Side-chain edits to an antibody Fv against Immunity protein 22

This site on Immunity protein 22 from Chryseobacterium mixes acidic side chains, aromatic rings and exposed backbone across strands, loops and helices. A binder has to cover the nonpolar patches while giving new partners to the polar groups it strips of water. All structures and binding outcomes here are computed predictions, and none comes from an assay.

Target: MKEKVYSIDNYWDMTVIEGMADFKDNPCYFVNIFSENQNDWTDEYLLTLLPEDILILGKEVWKYWLYWLATSKETKIPHPHDYADQRKNKSFENLLSVDQNPEEYIKAEHNYQNQIVFNDYLQSNSPTMKAKGLFSGKIDGTETFVEWLDEVPLL

Starting Fv: VH: QVQLQQSGPRLVRPSQTLSLTCAISGDSITSSGSGWNWIRQSPSRGLEWLGYTKYKYGWYNDYAVSVKSRITVNPDTSRNQFTLQLNSVTPEDTALYYCARRPGRYYFLYWGQGTLVTVSS VL: QSALTQPASVSGSPGQSITISCTGTSSVVVSGVYLSWYQQHPDKAPKVLLYYGSIRRSGVSSRFSGSKSGNTASLTISGLQAEDQADYHCSSYTGSYNIVFGGGTKLTVL

Numbering runs sequentially along each chain. Binder residues carry the prefix VH or VL. Each variant is built on and compared with the reference, the best design so far.

1. VL S31T edits a CDR-L1 serine that rests against target S124 and shares a backbone hydrogen bond with target Q123. The modelled interface after this edit is plausibly more stable. Threonine keeps that bond and adds another from its backbone to target S126, while VL G32 and V33 gain backbone bonds to target Q123 and N125. The branched side chain may steady the loop in a shape suited to this pairing. This variant becomes the reference.

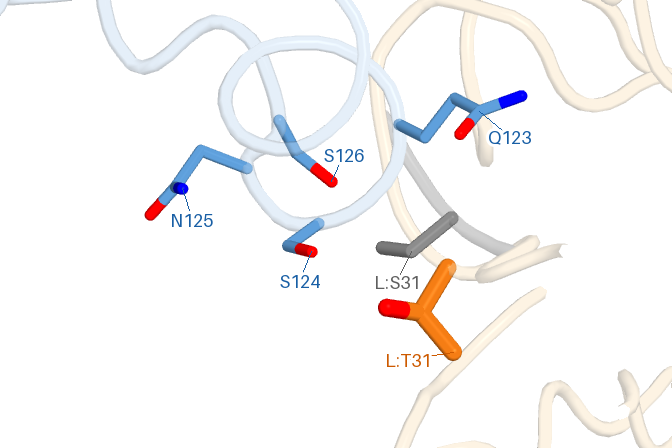
VL S31T beside target Q123, S124, N125 and S126, with the old side chain gray, the new one orange and target residues blue. Only one of the repeated predictions is pictured each time, with dashes for its possible hydrogen bonds; the text follows the consensus of the predictions, so the two can differ.

2. VL Y51H+S92Q changes a framework tyrosine with no lasting target contact and a CDR-L3 serine that grazes target Q123. The pair is predicted to be strongly unfavorable for binding. No reliable bound arrangement emerges, so there are no new contacts to interpret. Lost support beneath the loops or crowding by glutamine could be responsible.

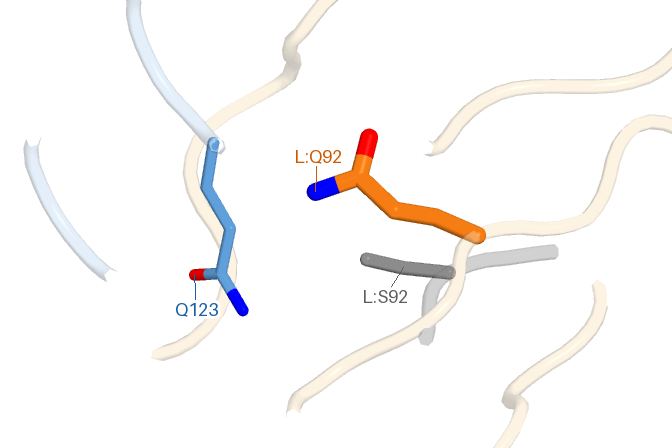
VL S92Q near target Q123.

3. VH Y106E + VL V30L replaces a CDR-H3 tyrosine that lies against target E18 and hydrogen-bonds to it, along with a valine at the fringe of target Q123. I'd call the pair a predicted loser for binding, by a wide margin. The Fv cannot be placed with confidence. Repulsion between the new glutamate and target E18 is a reasonable suspect, though the leucine may contribute.

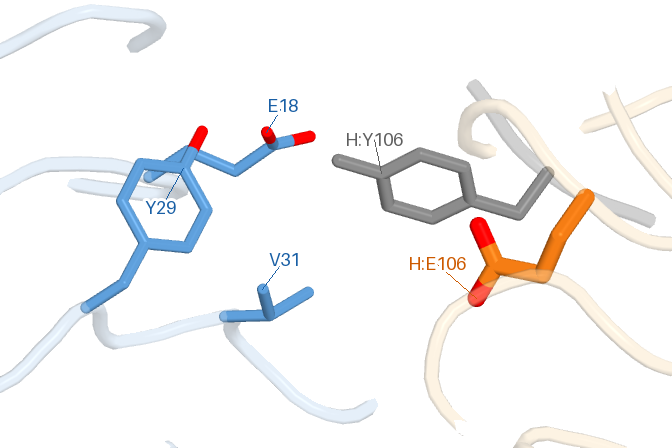
VH Y106E with target E18, Y29 and V31.

4. VH S32K + VL S96N changes a CDR-H1 serine whose backbone bonds to target W41 and a CDR-L3 serine touching target H81. In the prediction, this variant performs far better than the reference. Lysine keeps the backbone bond, stretches along target Y11 and W12, forms a salt bridge with target D13 and hydrogen-bonds to target T15. Asparagine adds a hydrogen bond to target H81. Lysine's hydrocarbon stem and charged tip seem well matched to an aromatic, acidic loop, but the credit cannot be divided. Both edits carry forward.

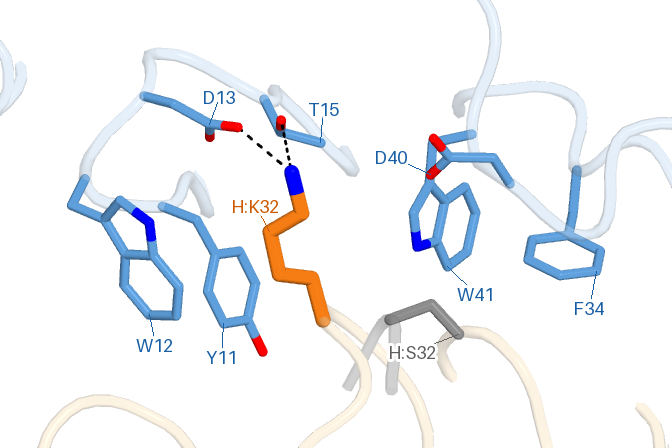
VH S32K among target Y11, W12, D13, T15 and W41.

5. VL G32N+N96L replaces the glycine paired with the backbone of target Q123 and the asparagine bonded to target H81. This is likely a large setback for predicted binding. VL N32 hydrogen-bonds to target S126, but its neighbors lose backbone bonds to target L122, N125 and S126. Leucine gives up target H81 and only brushes target A84 and Q115. Either loss of polar pairing could account for the result.

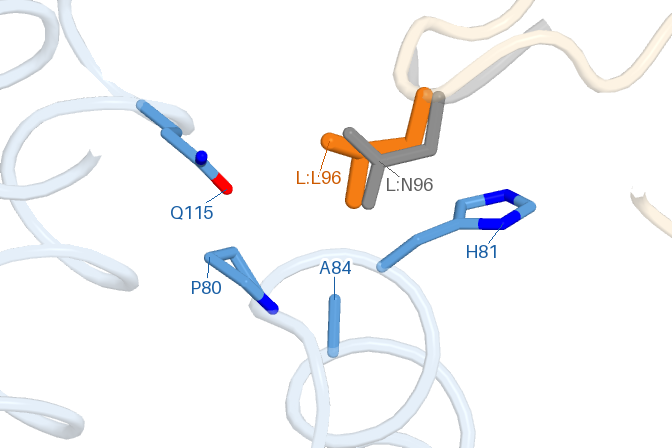
VL N96L with target P80, H81, A84 and Q115.

6. VH S34M + VL I55L edits a CDR-H1 serine without a steady partner and a CDR-L2 isoleucine that just reaches target L46. The computed effect on binding is positive. Methionine settles against target F34 and W41, and leucine against target I33 and L46. VH Y110 also gains a hydrogen bond to target E36. Covering more nonpolar surface probably helps, at one position or both. The pair joins the reference.

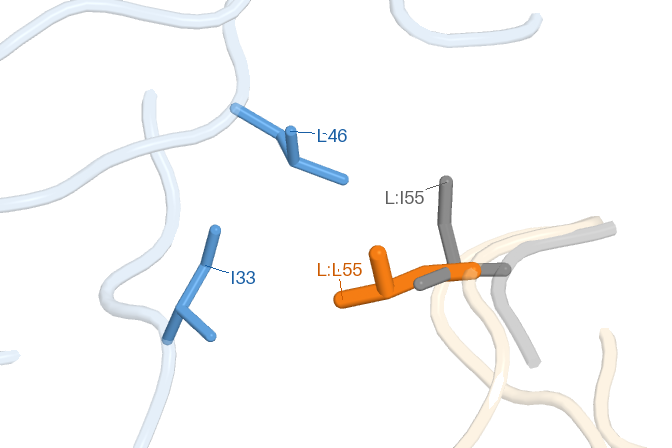
VL I55L beside target I33 and L46.

7. VH M34V + VL N96Q shortens the residue lying on target F34 and W41 and lengthens the amide bonded to target H81. The modelled interface is plausibly much less stable. Valine makes no steady contact, and glutamine touches the histidine without a hydrogen bond. Each edit preserves chemical character, which suggests that reach matters in at least one of these places.

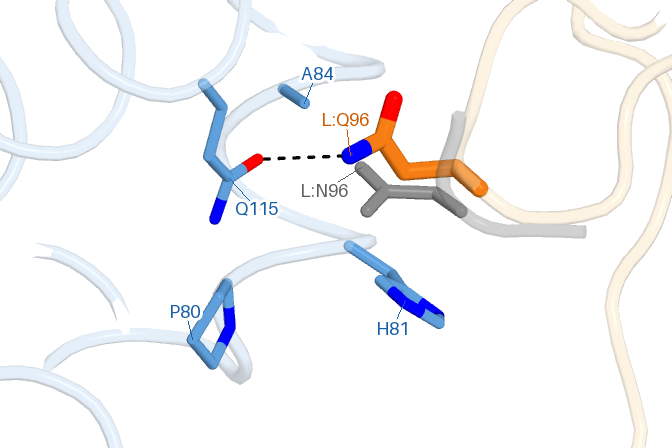
VL N96Q with target P80, H81, A84 and Q115.

8. VH R101K+Y106R changes an arginine hydrogen-bonded to target N39 and the tyrosine now bonded to target E18 and Y29. The combination is predicted to be very unfavorable for binding. Lysine retains the bond to target N39. The new arginine forms a salt bridge with target E18 and bonds to the backbone of target I17, but the link to target Y29 goes, as does VH R105's packing against target E18. Complementary charge apparently cannot offset what these edits disturb.

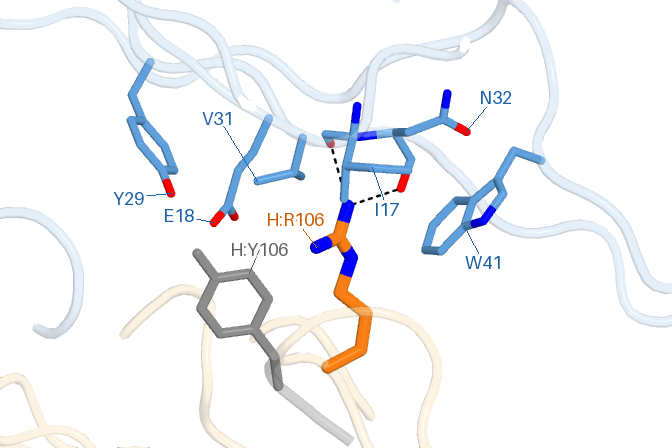
VH Y106R with target I17, E18, Y29 and V31.

9. VL G32T adds a side chain where glycine shares a backbone bond with target Q123. I'd call it neutral for predicted binding. Threonine touches the target from L122 through S126 and bonds to the backbone of target L122, while VL T31 loses its backbone bond to target Q123. Added packing and disturbed pairing may cancel. The reference keeps glycine.

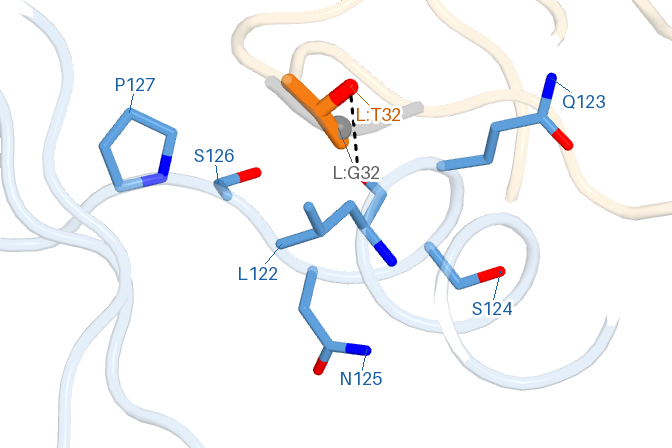
VL G32T along target residues L122 to P127.

10. VL Y93F removes the hydroxyl from a CDR-L3 tyrosine that bonds to target Q123 through its backbone. Against the target, this variant is computed to perform far worse than the reference. The backbone bond survives, so the residue's own contacts do not explain the drop. CDR-H3 contacts shift, with VH Y106 losing its bond to target Y29, so the hydroxyl may help organize the Fv's loops.

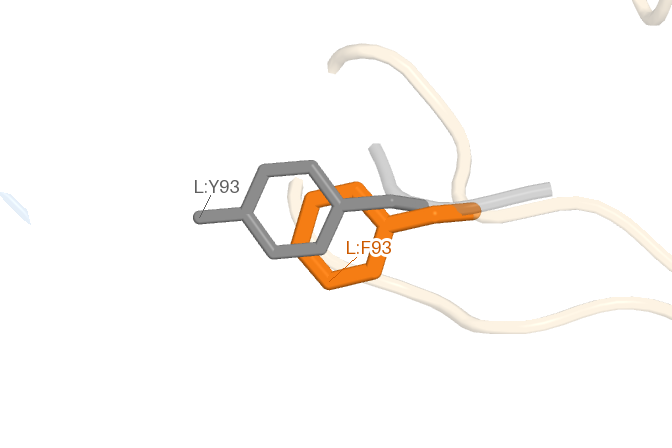
VL Y93F, with no target residue close enough to draw.

11. VL Y52F edits a CDR-L2 tyrosine that lies against target V31, N32 and L46 and bonds to the backbone of target N32. For predicted binding, it is likely a wash. Phenylalanine loses the hydrogen bond but still covers target V31 and L46, suggesting that the ring does most of the work. The reference keeps tyrosine.

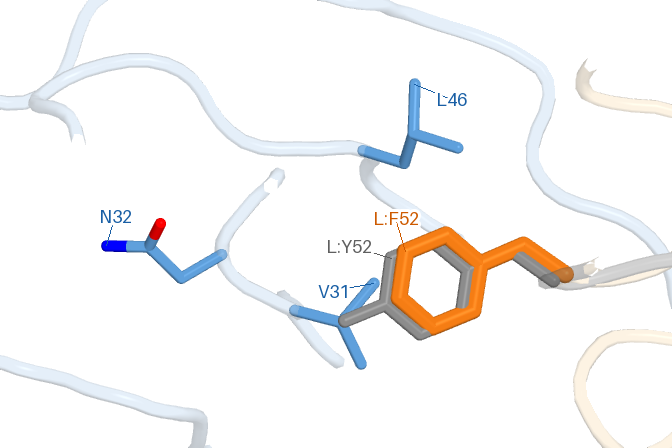
VL Y52F beside target V31, N32 and L46.

12. VL S27A changes a CDR-L1 serine in glancing contact with target D120. The expected effect on binding is neutral. Alanine has no lasting target contact, and this peripheral position probably has little to lose. The edit is not kept.

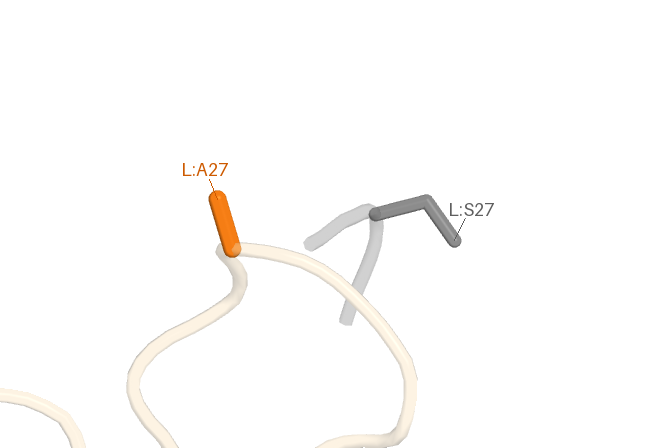
VL S27A, with the old binder laid onto the new pose and no target residue near enough to draw.

13. VH P103Y+Y106K replaces the CDR-H3 proline resting on target F34 and W41 and the tyrosine bonded to target E18 and Y29. The predicted interface is plausibly far less stable. No trustworthy model of the complex results. Exchanging a rigid proline and an aromatic ring together may deform the loop, but there are no contacts to confirm this.

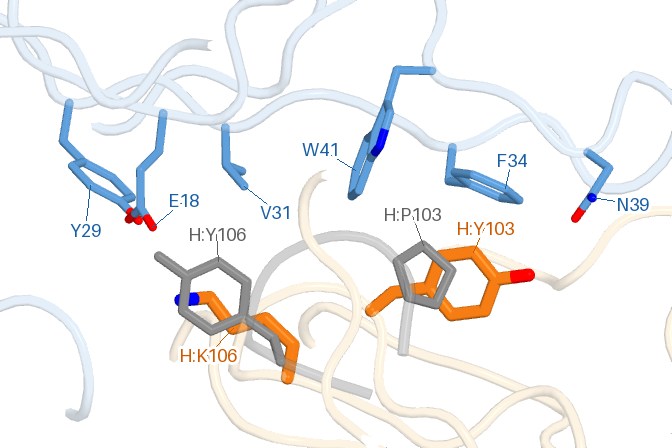
VH P103Y+Y106K with target E18, Y29, F34 and W41.

14. VL G95Y puts a large ring on a CDR-L3 glycine that skims target N119. It is predicted to be unfavorable for binding. Tyrosine reaches target A84, Y112, Q115, I116 and N119, and its backbone bonds to target Q123. Elsewhere, VH V65 leaves target D85 and VH Y106 loses its bond to target Y29. The bulk may shift the Fv enough to outweigh the local gain.

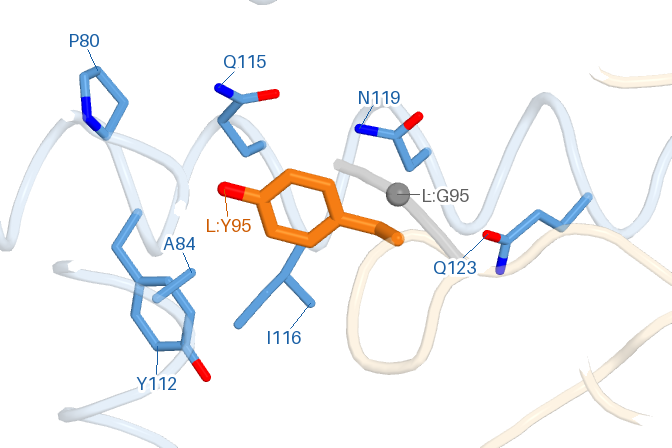
VL G95Y among target A84, Y112, Q115, I116 and N119.

15. VL Y52W enlarges the ring that sits on target V31, N32 and L46. On the prediction, I'd call it a loser for binding. Tryptophan contacts target V31, I33 and L46 without the backbone hydrogen bond, and VL L55 loses target I33 and L46. Since phenylalanine sheds the same bond at no evident cost, crowding of the leucine is the likelier cause.

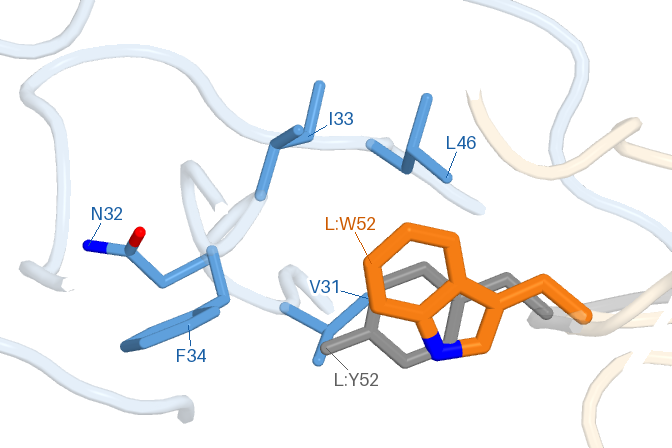
VL Y52W with target V31, N32, I33 and L46.

16. VH P103F changes only the proline lying against target F34 and W41. This variant is expected to perform worse than the reference. Phenylalanine touches the same rings, but VH R101 loses its hydrogen bond to target N39 and VH K32 its packing against target D13. Proline's compactness and backbone restraint may keep nearby residues in position.

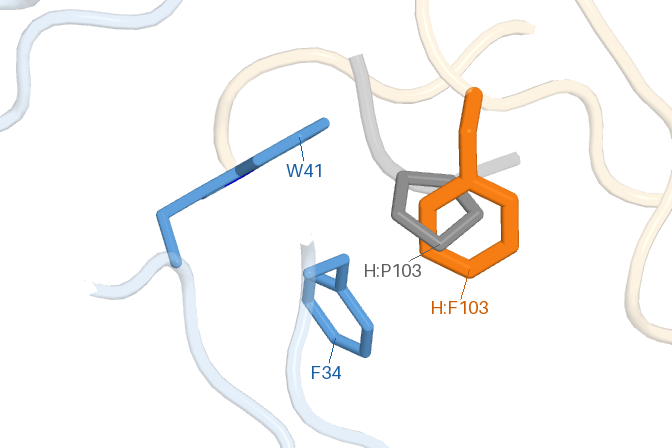
VH P103F beside target F34 and W41.

17. VH Y106G+Y110P removes one tyrosine bonded to target E18 and Y29 and another bonded to target E36. The pair is likely a setback for modelled binding. Neither replacement holds a target contact, and VH D62 ends up near the like charge of target D85. Lost hydrogen bonds and altered loop flexibility are both plausible causes. The reference stands.

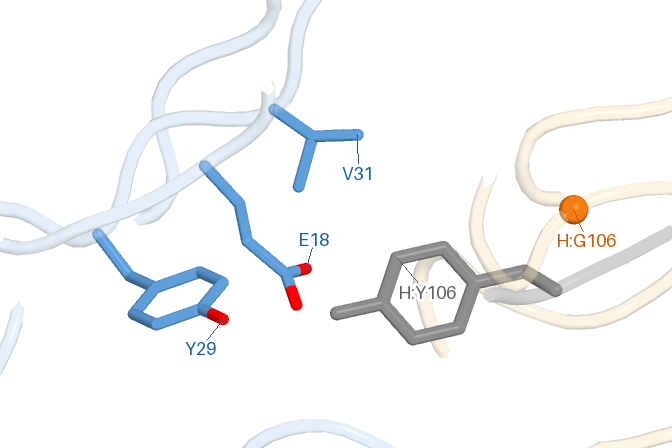
VH Y106G with target E18, Y29 and V31.

The best design overall is variant 6, which carries VH S32K+S34M and VL S31T+I55L+S96N. It is predicted to bind far better than the start, with a confidently modelled interface.

Final Fv: VH: QVQLQQSGPRLVRPSQTLSLTCAISGDSITSKGMGWNWIRQSPSRGLEWLGYTKYKYGWYNDYAVSVKSRITVNPDTSRNQFTLQLNSVTPEDTALYYCARRPGRYYFLYWGQGTLVTVSS VL: QSALTQPASVSGSPGQSITISCTGTSSVVVTGVYLSWYQQHPDKAPKVLLYYGSLRRSGVSSRFSGSKSGNTASLTISGLQAEDQADYHCSSYTGNYNIVFGGGTKLTVL

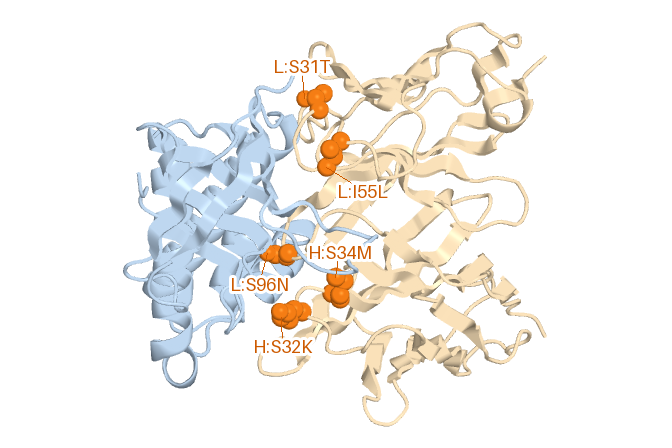
The whole final complex, with the target pale blue, the binder pale orange and side chains that differ from the start as orange spheres.

On VH, the predictions favor a long, positive side chain at position 32, spanning target Y11 and W12 to reach target D13, and a flexible nonpolar one at position 34, against target F34 and W41. In CDR-H3 they favor keeping VH P103 beside those same rings and VH Y106 bonded to target E18 and Y29. The best model also pairs VH R101, R105 and Y110 with target N39, E18 and E36, respectively.

On VL, the predictions favor threonine at 31, in a loop that pairs its backbone with target L122 to S126, and glycine or threonine at 32. The target's V31, I33 and L46 patch suits tyrosine or phenylalanine at VL 52 with leucine at VL 55. Tyrosine is preferred at VL 93, and a short amide at VL 96 suits target H81. The preferences at VH 32, 34 and 106 and VL 55 and 96 rest on paired edits, so they are less certain individually.

The predictions argue against large rings at VH 103 and VL 95, tryptophan at VL 52 and removal of the VL Y93 hydroxyl. Every variant with a charge of either sign at VH 106 also fares much worse. Overall, they favor added contact where it leaves the surrounding hydrogen bonds and packing largely in place.